A phenylalanine on a helix of the target, a GIY-YIG nuclease family protein from Bacteroidales, offers an aromatic surface beside the protein's N-terminal strand. A 63-residue minibinder starts with its second strand paired to that strand and its helix laid against the ring.

Target sequence: MGKTVTTYLIDGDPKGTQYAFISNKICQMFVVPRSNLSYLNTQEKLQKPAFYILLGEDESTKPQAYIGETENFKERVKDHDSKKVFWQKALIFVSKDADMTKVDVQYLEHKAIAEAKKANAFVLSDNKQIPKAPNLPEHQQDSMDEFFEDVKFLASFIGCNIFDVSQPKEEHLFYT

Starting binder: HNPEEDYKIGDYDGTVEVTATDENGNEVTLTAIFPAPLKKKMLRKIARELAQMLRDRARKLLQ

This is the structural model for those sequences.
């Protein structure tokens, strides 16, 4: 089955500021380098409930990340910018249509921390507590689970393996 | 395999289309849009970079 991604390369650079989405899906990903946080001032969507990931630089060691939720990333990032040194880029996920609720983004945060720990590709040392999953009705859980699949796809699309479970190709046949 | 077959450049919109296919025939397509039109040479340079990035990631994206 084919998938189509649209990306707007704001800086004209594949590694710069951009936003992306999958056709017919409501998940929208903003990619904002720490060097271009002024871009947040132009985006009303980033003043609404969001799920986000702060990414450190790729190094010879395992890179660091922070997973969070907010009702306003533009305001929240000021605290992160003053207090956290490790990150150089933010991935911010919002709904294209109806706004997510605070409980929705808390559910995504819980799920994402669990998935990232399983994948074990990033150090999550600043995620001090694993938040308990909030109470969501089953149909809303299903909706947020679909949203999270799109989060995983878009992150992988731009080269972030934070949720990718590592499996050796040939050795997989012995353990399935 | 010819990497130059993996992209198309739009004429007037500052748009590049890139496609990657896995070994099973599954496709992923990227449409990249720029805020202003770019010269054709620059578009081709960026298109080749995007095609390479997408090809490198296609196996993971389509799993």
């Amino acid at each position: 089955m084919g998938k189509t991604v649209t990306t707007y390369l704001i800086d004209g650079d594949p590694k710069g500021t951009q936003y992306a989405f999958i056709s017919n899906k409501i998940c929208q990903m903003f990619v904002v380098p720490r060097s271009n946080l002024s871009y947040l001032n132009t985006q009303e969507k980033l003043q609404k409930p969001a799920f986000y990931i702060l990414l450190g630089e790729d190094e010879s060691t395992k890179p660091q990340a922070y997973i969070g939720e907010t009702e306003n990333f533009k305001e929240r990032v000021k605290d992160h910018d003053s207090k956290k040194v490790f990150w150089q880029k933010a991935l911010i996920f919002v709904s294209k249509d109806a706004d997510m609720t605070k409980v929705d983004v808390q559910y995504l945060e819980h799920k994402a921390i669990a998935e990232a720990k399983k994948a074990n590709a990033f150090v999550l040392s600043d995620n001090k507590q694993i938040p308990k999953a909030p109470n969501l009705p089953e149909h809303q859980q299903d909706s947020m689970d679909e949203f999270f699949e799109d989060v995983k796809f878009l992150a992988s699309f731009i080269g972030c393996n934070i949720f990718d479970v590592s499996q050796p190709k040939e050795e997989h046949l012995f353990y399935t | 395999h010819n990497p130059e077959e993996d992209y198309k450049i739009g004429d007037y919109d500052g748009t590049v289309e890139v496609t990657a296919t896995d070994e099973n025939g599954n496709e992923v397509t990227l449409t990249a849009i720029f805020p202003a039109p770019l010269k054709k040479k620059m578009l081709r340079k960026i298109a080749r970079e995007l095609a390479q990035m997408l090809r490198d990631r296609a196996r993971k994206l389509l799993q």

All structures here, and all verdicts on whether binding rises, falls or holds, are computed rather than measured. Each variant is compared with the parent sequence, the best design so far, and every replacement is in the binder.

The first variant is R57L. In the binder's helix, R57 hydrogen-bonds to the backbone of target F157 and lies against I158 and G159. Engineered into the parent sequence, the replacement loosens predicted binding and is dropped. Leucine meets target F153, S156 and F157, while binder L61 loses S156 and F157. The new contacts may merely displace old ones, at the cost of a hydrogen bond.

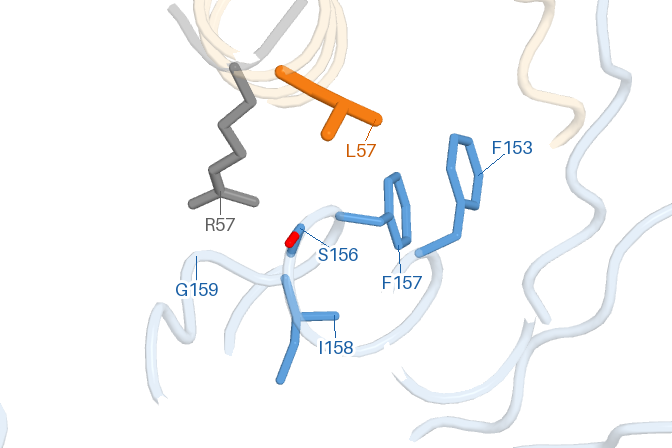
R57L beside target F153 and S156 through G159, with the old side chain gray, the new one orange and target residues blue. Each close-up shows one of several predicted models, with close polar atoms joined by dashes; only those that persist from model to model count as bonds in the text.

N24H changes a loop residue with no lasting target contact. The computed outcome is a wash, and N24 stays. Histidine also finds no partner, which probably explains the indifference, although binder M53 moves from target P14 to F157.

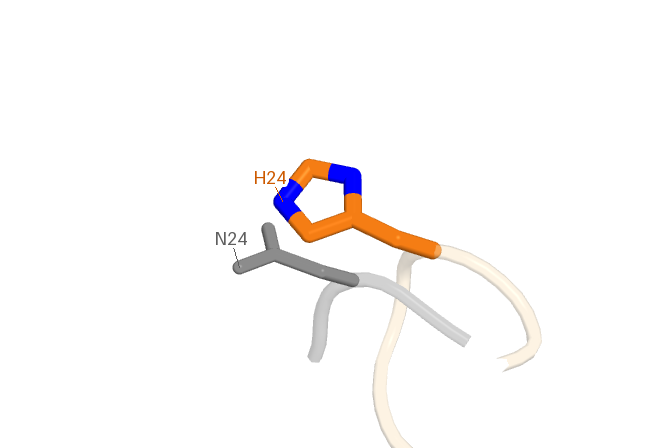
N24H, with no target residue near enough to draw.

L54Q alters a helix leucine that rests on target F157. The variant's predicted affinity decreases sharply, and it is discarded. No reliable bound arrangement emerges. A polar amide is plausibly a poor substitute for hydrocarbon against an aromatic ring.

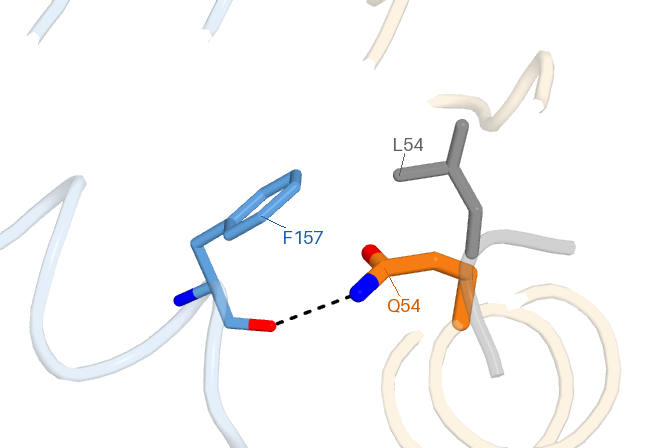
L54Q beside target F157.

A32K/L50F/L61F combines a strand replacement with two in the helix. In the parent sequence, A32 touches target L9, L50 touches target P14, and L61 covers target F153, S156 and F157. This binder is expected to bind far less avidly and is set aside. Its placement is uncertain. Added charge or bulk could disrupt the nonpolar interface, but no single replacement can be blamed.

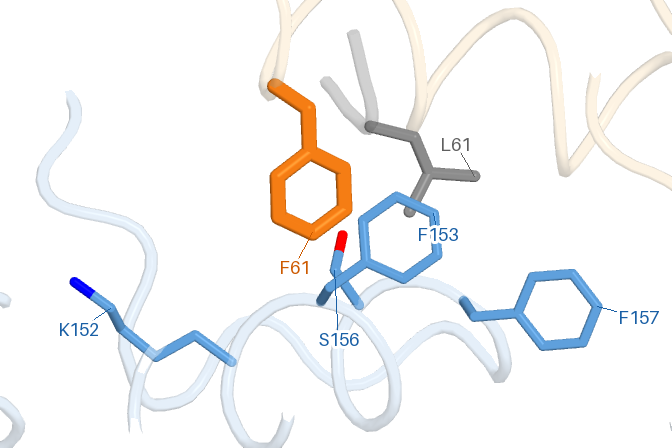
L61F beside target K152, F153, S156 and F157.

L61Y changes only the leucine over target F153, S156 and F157. The prediction flags a possible affinity loss, so L61 remains. Tyrosine keeps target F153 and reaches K3 but leaves S156 and F157, and binder M53 loses target P14. The larger, more polar ring seems to fit the target helix less well.

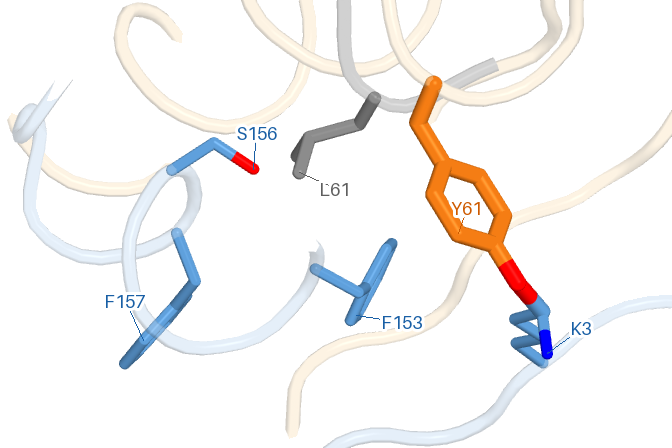
L61Y with target K3, F153, S156 and F157.

L30F alters a second-strand residue that touches target V5, T7 and F157. If it is made, binding is predicted to be much poorer, and leucine is retained. The complex cannot be modelled with confidence. A rigid ring may crowd the space between the target's strand and helix.

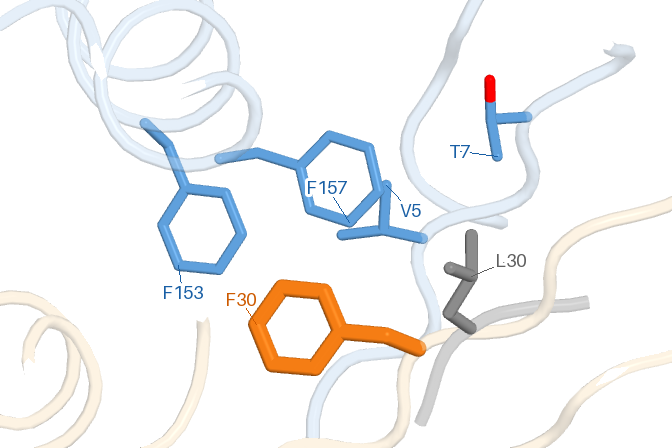
L30F among target V5, T7, F153 and F157.

P35V replaces a second-strand proline lying against target I10. The replacement preserves predicted binding and is not adopted. The binder nevertheless sits differently: V35 touches target Y8 and forms backbone hydrogen bonds with target T7 and L9, previously the partners of binder I33. Valine has the backbone NH that proline lacks, which probably permits this pairing, though without net benefit here.

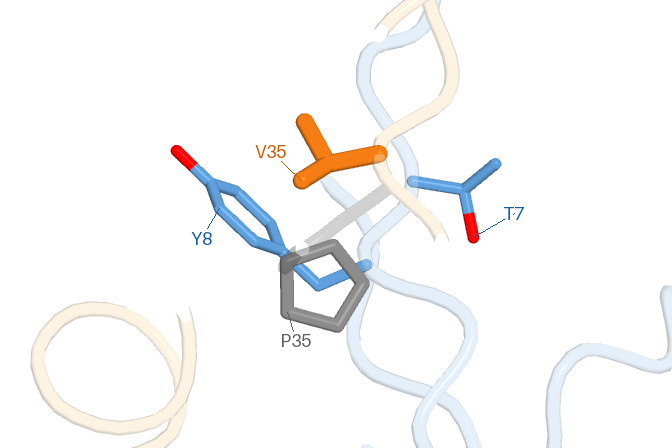
P35V near target T7 and Y8, with the old binder superimposed on the new pose.

E49T changes a helix glutamate that only grazes target P14. Against the parent sequence, the computed outcome is a gain, and T49 is carried forward. Threonine settles against target P14 as binder M53 leaves it. A short, uncharged side chain with a methyl group likely suits the proline ring better than a carboxylate does.

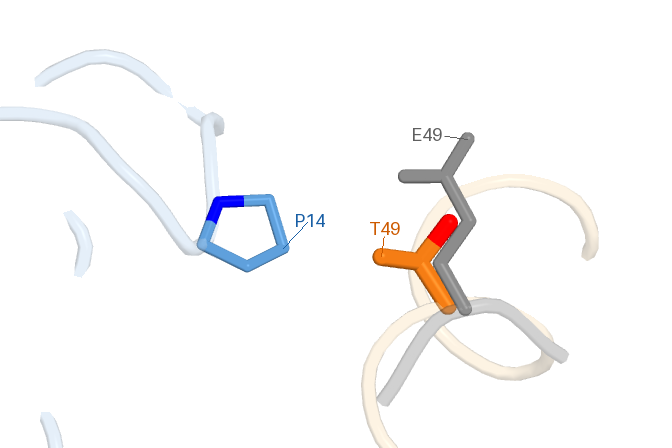
E49T beside target P14.

A32V/P35Y/L38V spans the second strand and the following loop. In the current parent sequence, A32 brushes target T7 and L9, P35 contacts target Y8 and I10, and L38 has no regular partner. Predicted affinity increases, and all three replacements are kept. V32 reaches target F157, V38 skims target G12, and Y35 lies against target T6 and Y8 while pairing with the backbone of T7 and L9. Binder T31 now bonds to target K3, which binder E27 releases, consistent with the strand sliding by two residues. Since P35V makes the same backbone bonds at position 35 without a gain, the new side chains probably contribute, though their shares cannot be separated.

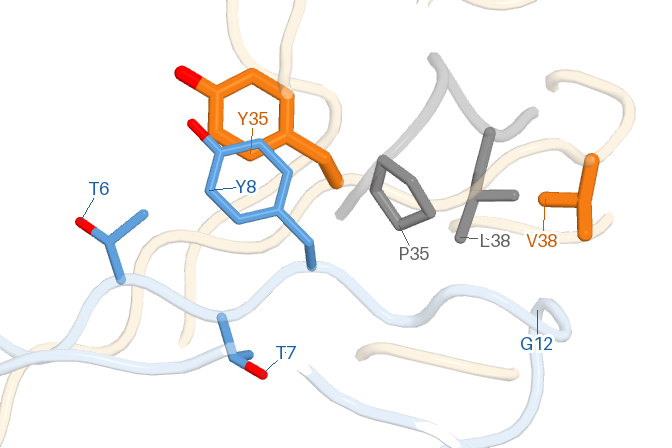
P35Y and L38V with target T6, T7, Y8 and G12, the old binder superimposed on the new pose.

R57L is now made in this parent sequence, where R57 bonds to the backbone of target F157 and touches G159. The binder is expected to bind more avidly, and L57 is carried forward. Leucine again meets target F153, S156 and F157. The binder also shifts: L30 gains target F153, V32 gains target V5 and E27 pairs with target M1, while M53 loses target P14 and K15 and L61 loses target S156. Because leucine has the same partners as in its earlier, unfavorable test, the difference likely lies in its surroundings, including the realigned strand.

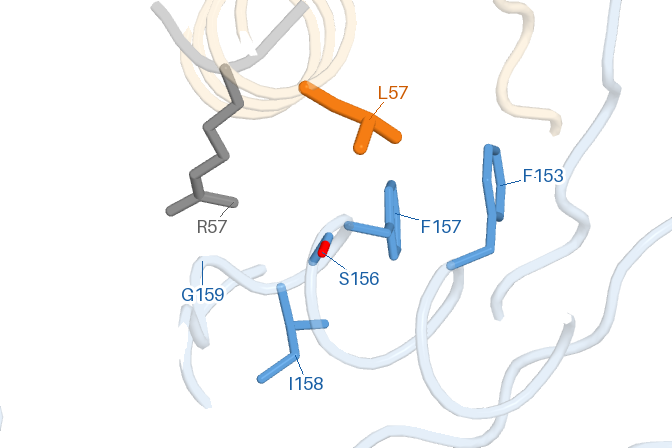
R57L with target F153 and S156 through G159.

A20E changes a first-strand alanine that touches target Y175. The calculation suggests little change in affinity, and A20 stays. Glutamate holds no persistent contact, so the alanine's contact appears dispensable.

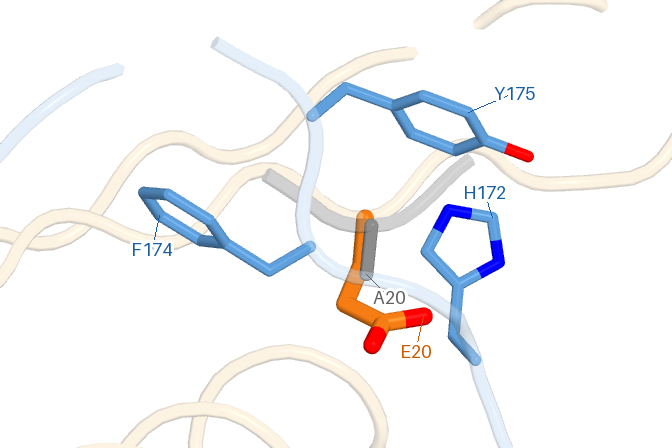
A20E near target H172, F174 and Y175.

I33V shortens a second-strand residue that leans on target T4 and pairs with the backbone of V5 and T7. With this replacement, predicted binding is comparable, and I33 remains. Valine loses target T4 but keeps the hydrogen bonds, suggesting that the backbone matters more here than the extra carbon.

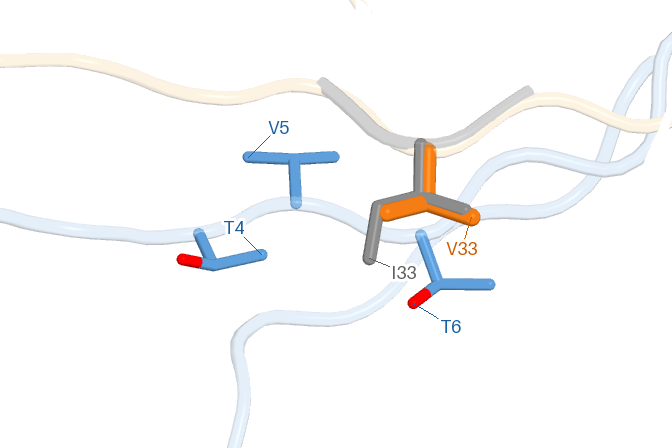
I33V alongside target T4, V5 and T6.

E27D/Y35E/L54M alters both ends of the second strand and the helix. E27 pairs with target M1, Y35 engages target T6 through L9, and L54 rests on target F157. Together the replacements greatly loosen modelled binding and are rejected. There is no dependable structure to interpret. Loss of the tyrosine ring, aspartate's low strand propensity or methionine's flexibility could each contribute.

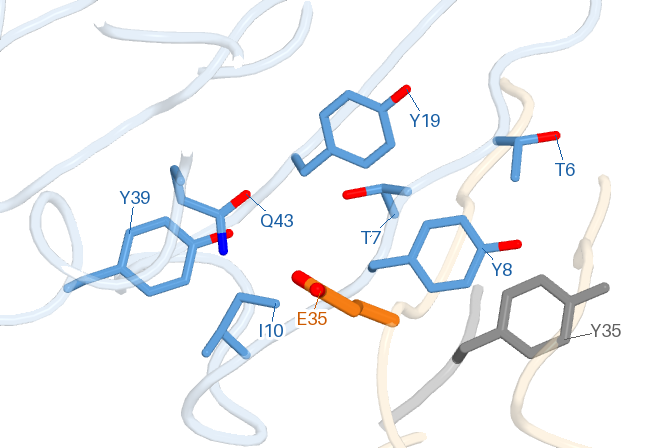
Y35E near target T6, T7, Y8 and I10, with the variant superimposed on the earlier design's pose.

N24H is tested in the current parent sequence, where the loop asparagine still lacks a stable target partner. The predicted outcome is again a wash, and N24 stays. Histidine likewise makes no lasting contact.

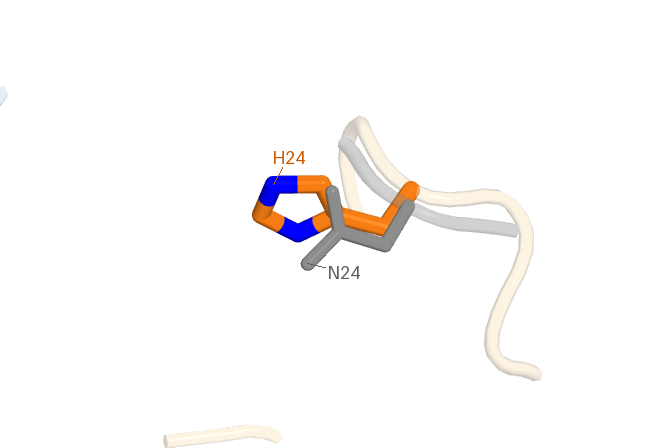
N24H, with no target residue within drawing range.

T21V changes a first-strand residue whose backbone pairs with target F174. The variant's computed affinity is maintained, and the parent sequence stands. Valine keeps the pairing, so the threonine hydroxyl seems unnecessary.

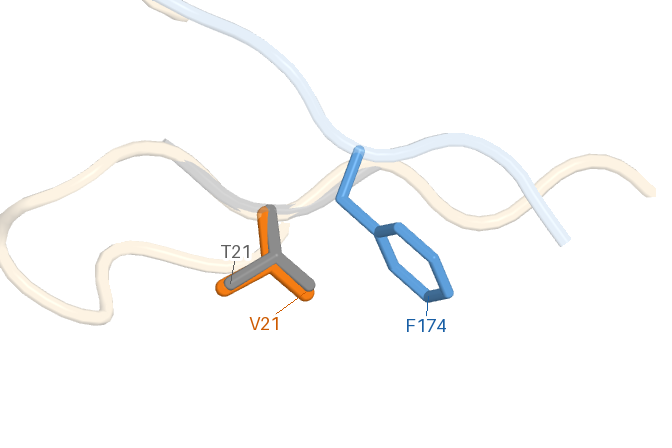
T21V beside target F174.

Y35P restores the original residue where tyrosine touches target T6 and Y8 and pairs with T7 and L9. This binder is predicted to bind far less avidly, so Y35 is kept. No trustworthy placement is found. Proline removes both the aromatic ring and the backbone NH. It is tolerated in the starting alignment, but the shifted strand probably depends on pairing at this position.

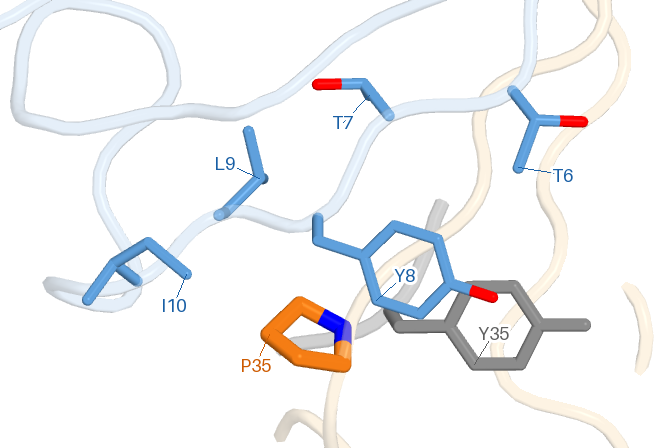
Y35P near target T6 through I10, with the variant superimposed on the earlier design's pose.

The best design is therefore A32V/P35Y/L38V/E49T/R57L. It is predicted to bind far better than the starting binder, and its interface is modelled with confidence.

Final binder: HNPEEDYKIGDYDGTVEVTATDENGNEVTLTVIFYAPVKKKMLRKIARTLAQMLRDLARKLLQ

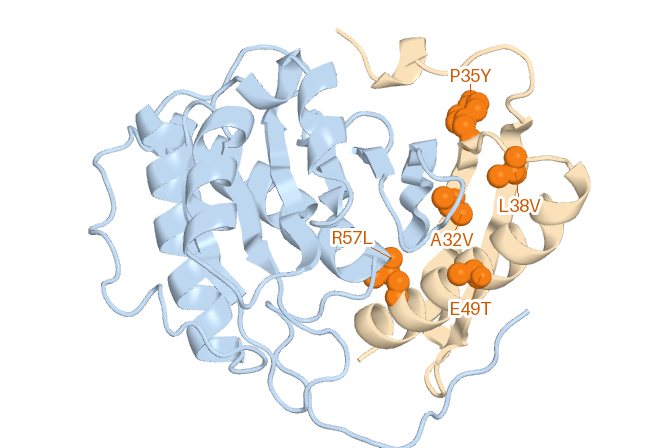
The final complex, with the target pale blue, the binder pale orange and side chains that differ from the start as orange spheres.

For this target, the predictions favor a binder strand that pairs along target M1 to L9, with a residue at binder position 35 able to donate a backbone hydrogen bond. Tyrosine serves there in the best design, introduced together with V32 and V38. They also favor medium-sized nonpolar side chains around target F153 and F157, supplied by binder L30, V32, M53, L54 and, once the strand has shifted, L57. Target P14 is best met by a small, uncharged residue such as binder T49, alongside I46 and L50.

Binder positions 21 and 33 appear to work mainly through their backbones, and positions 20 and 24 tolerate the replacements tried. The predictions argue against a polar side chain at 54, against aromatic rings at 30 or 61 in the starting arrangement, and against proline at 35 once that position pairs with the target.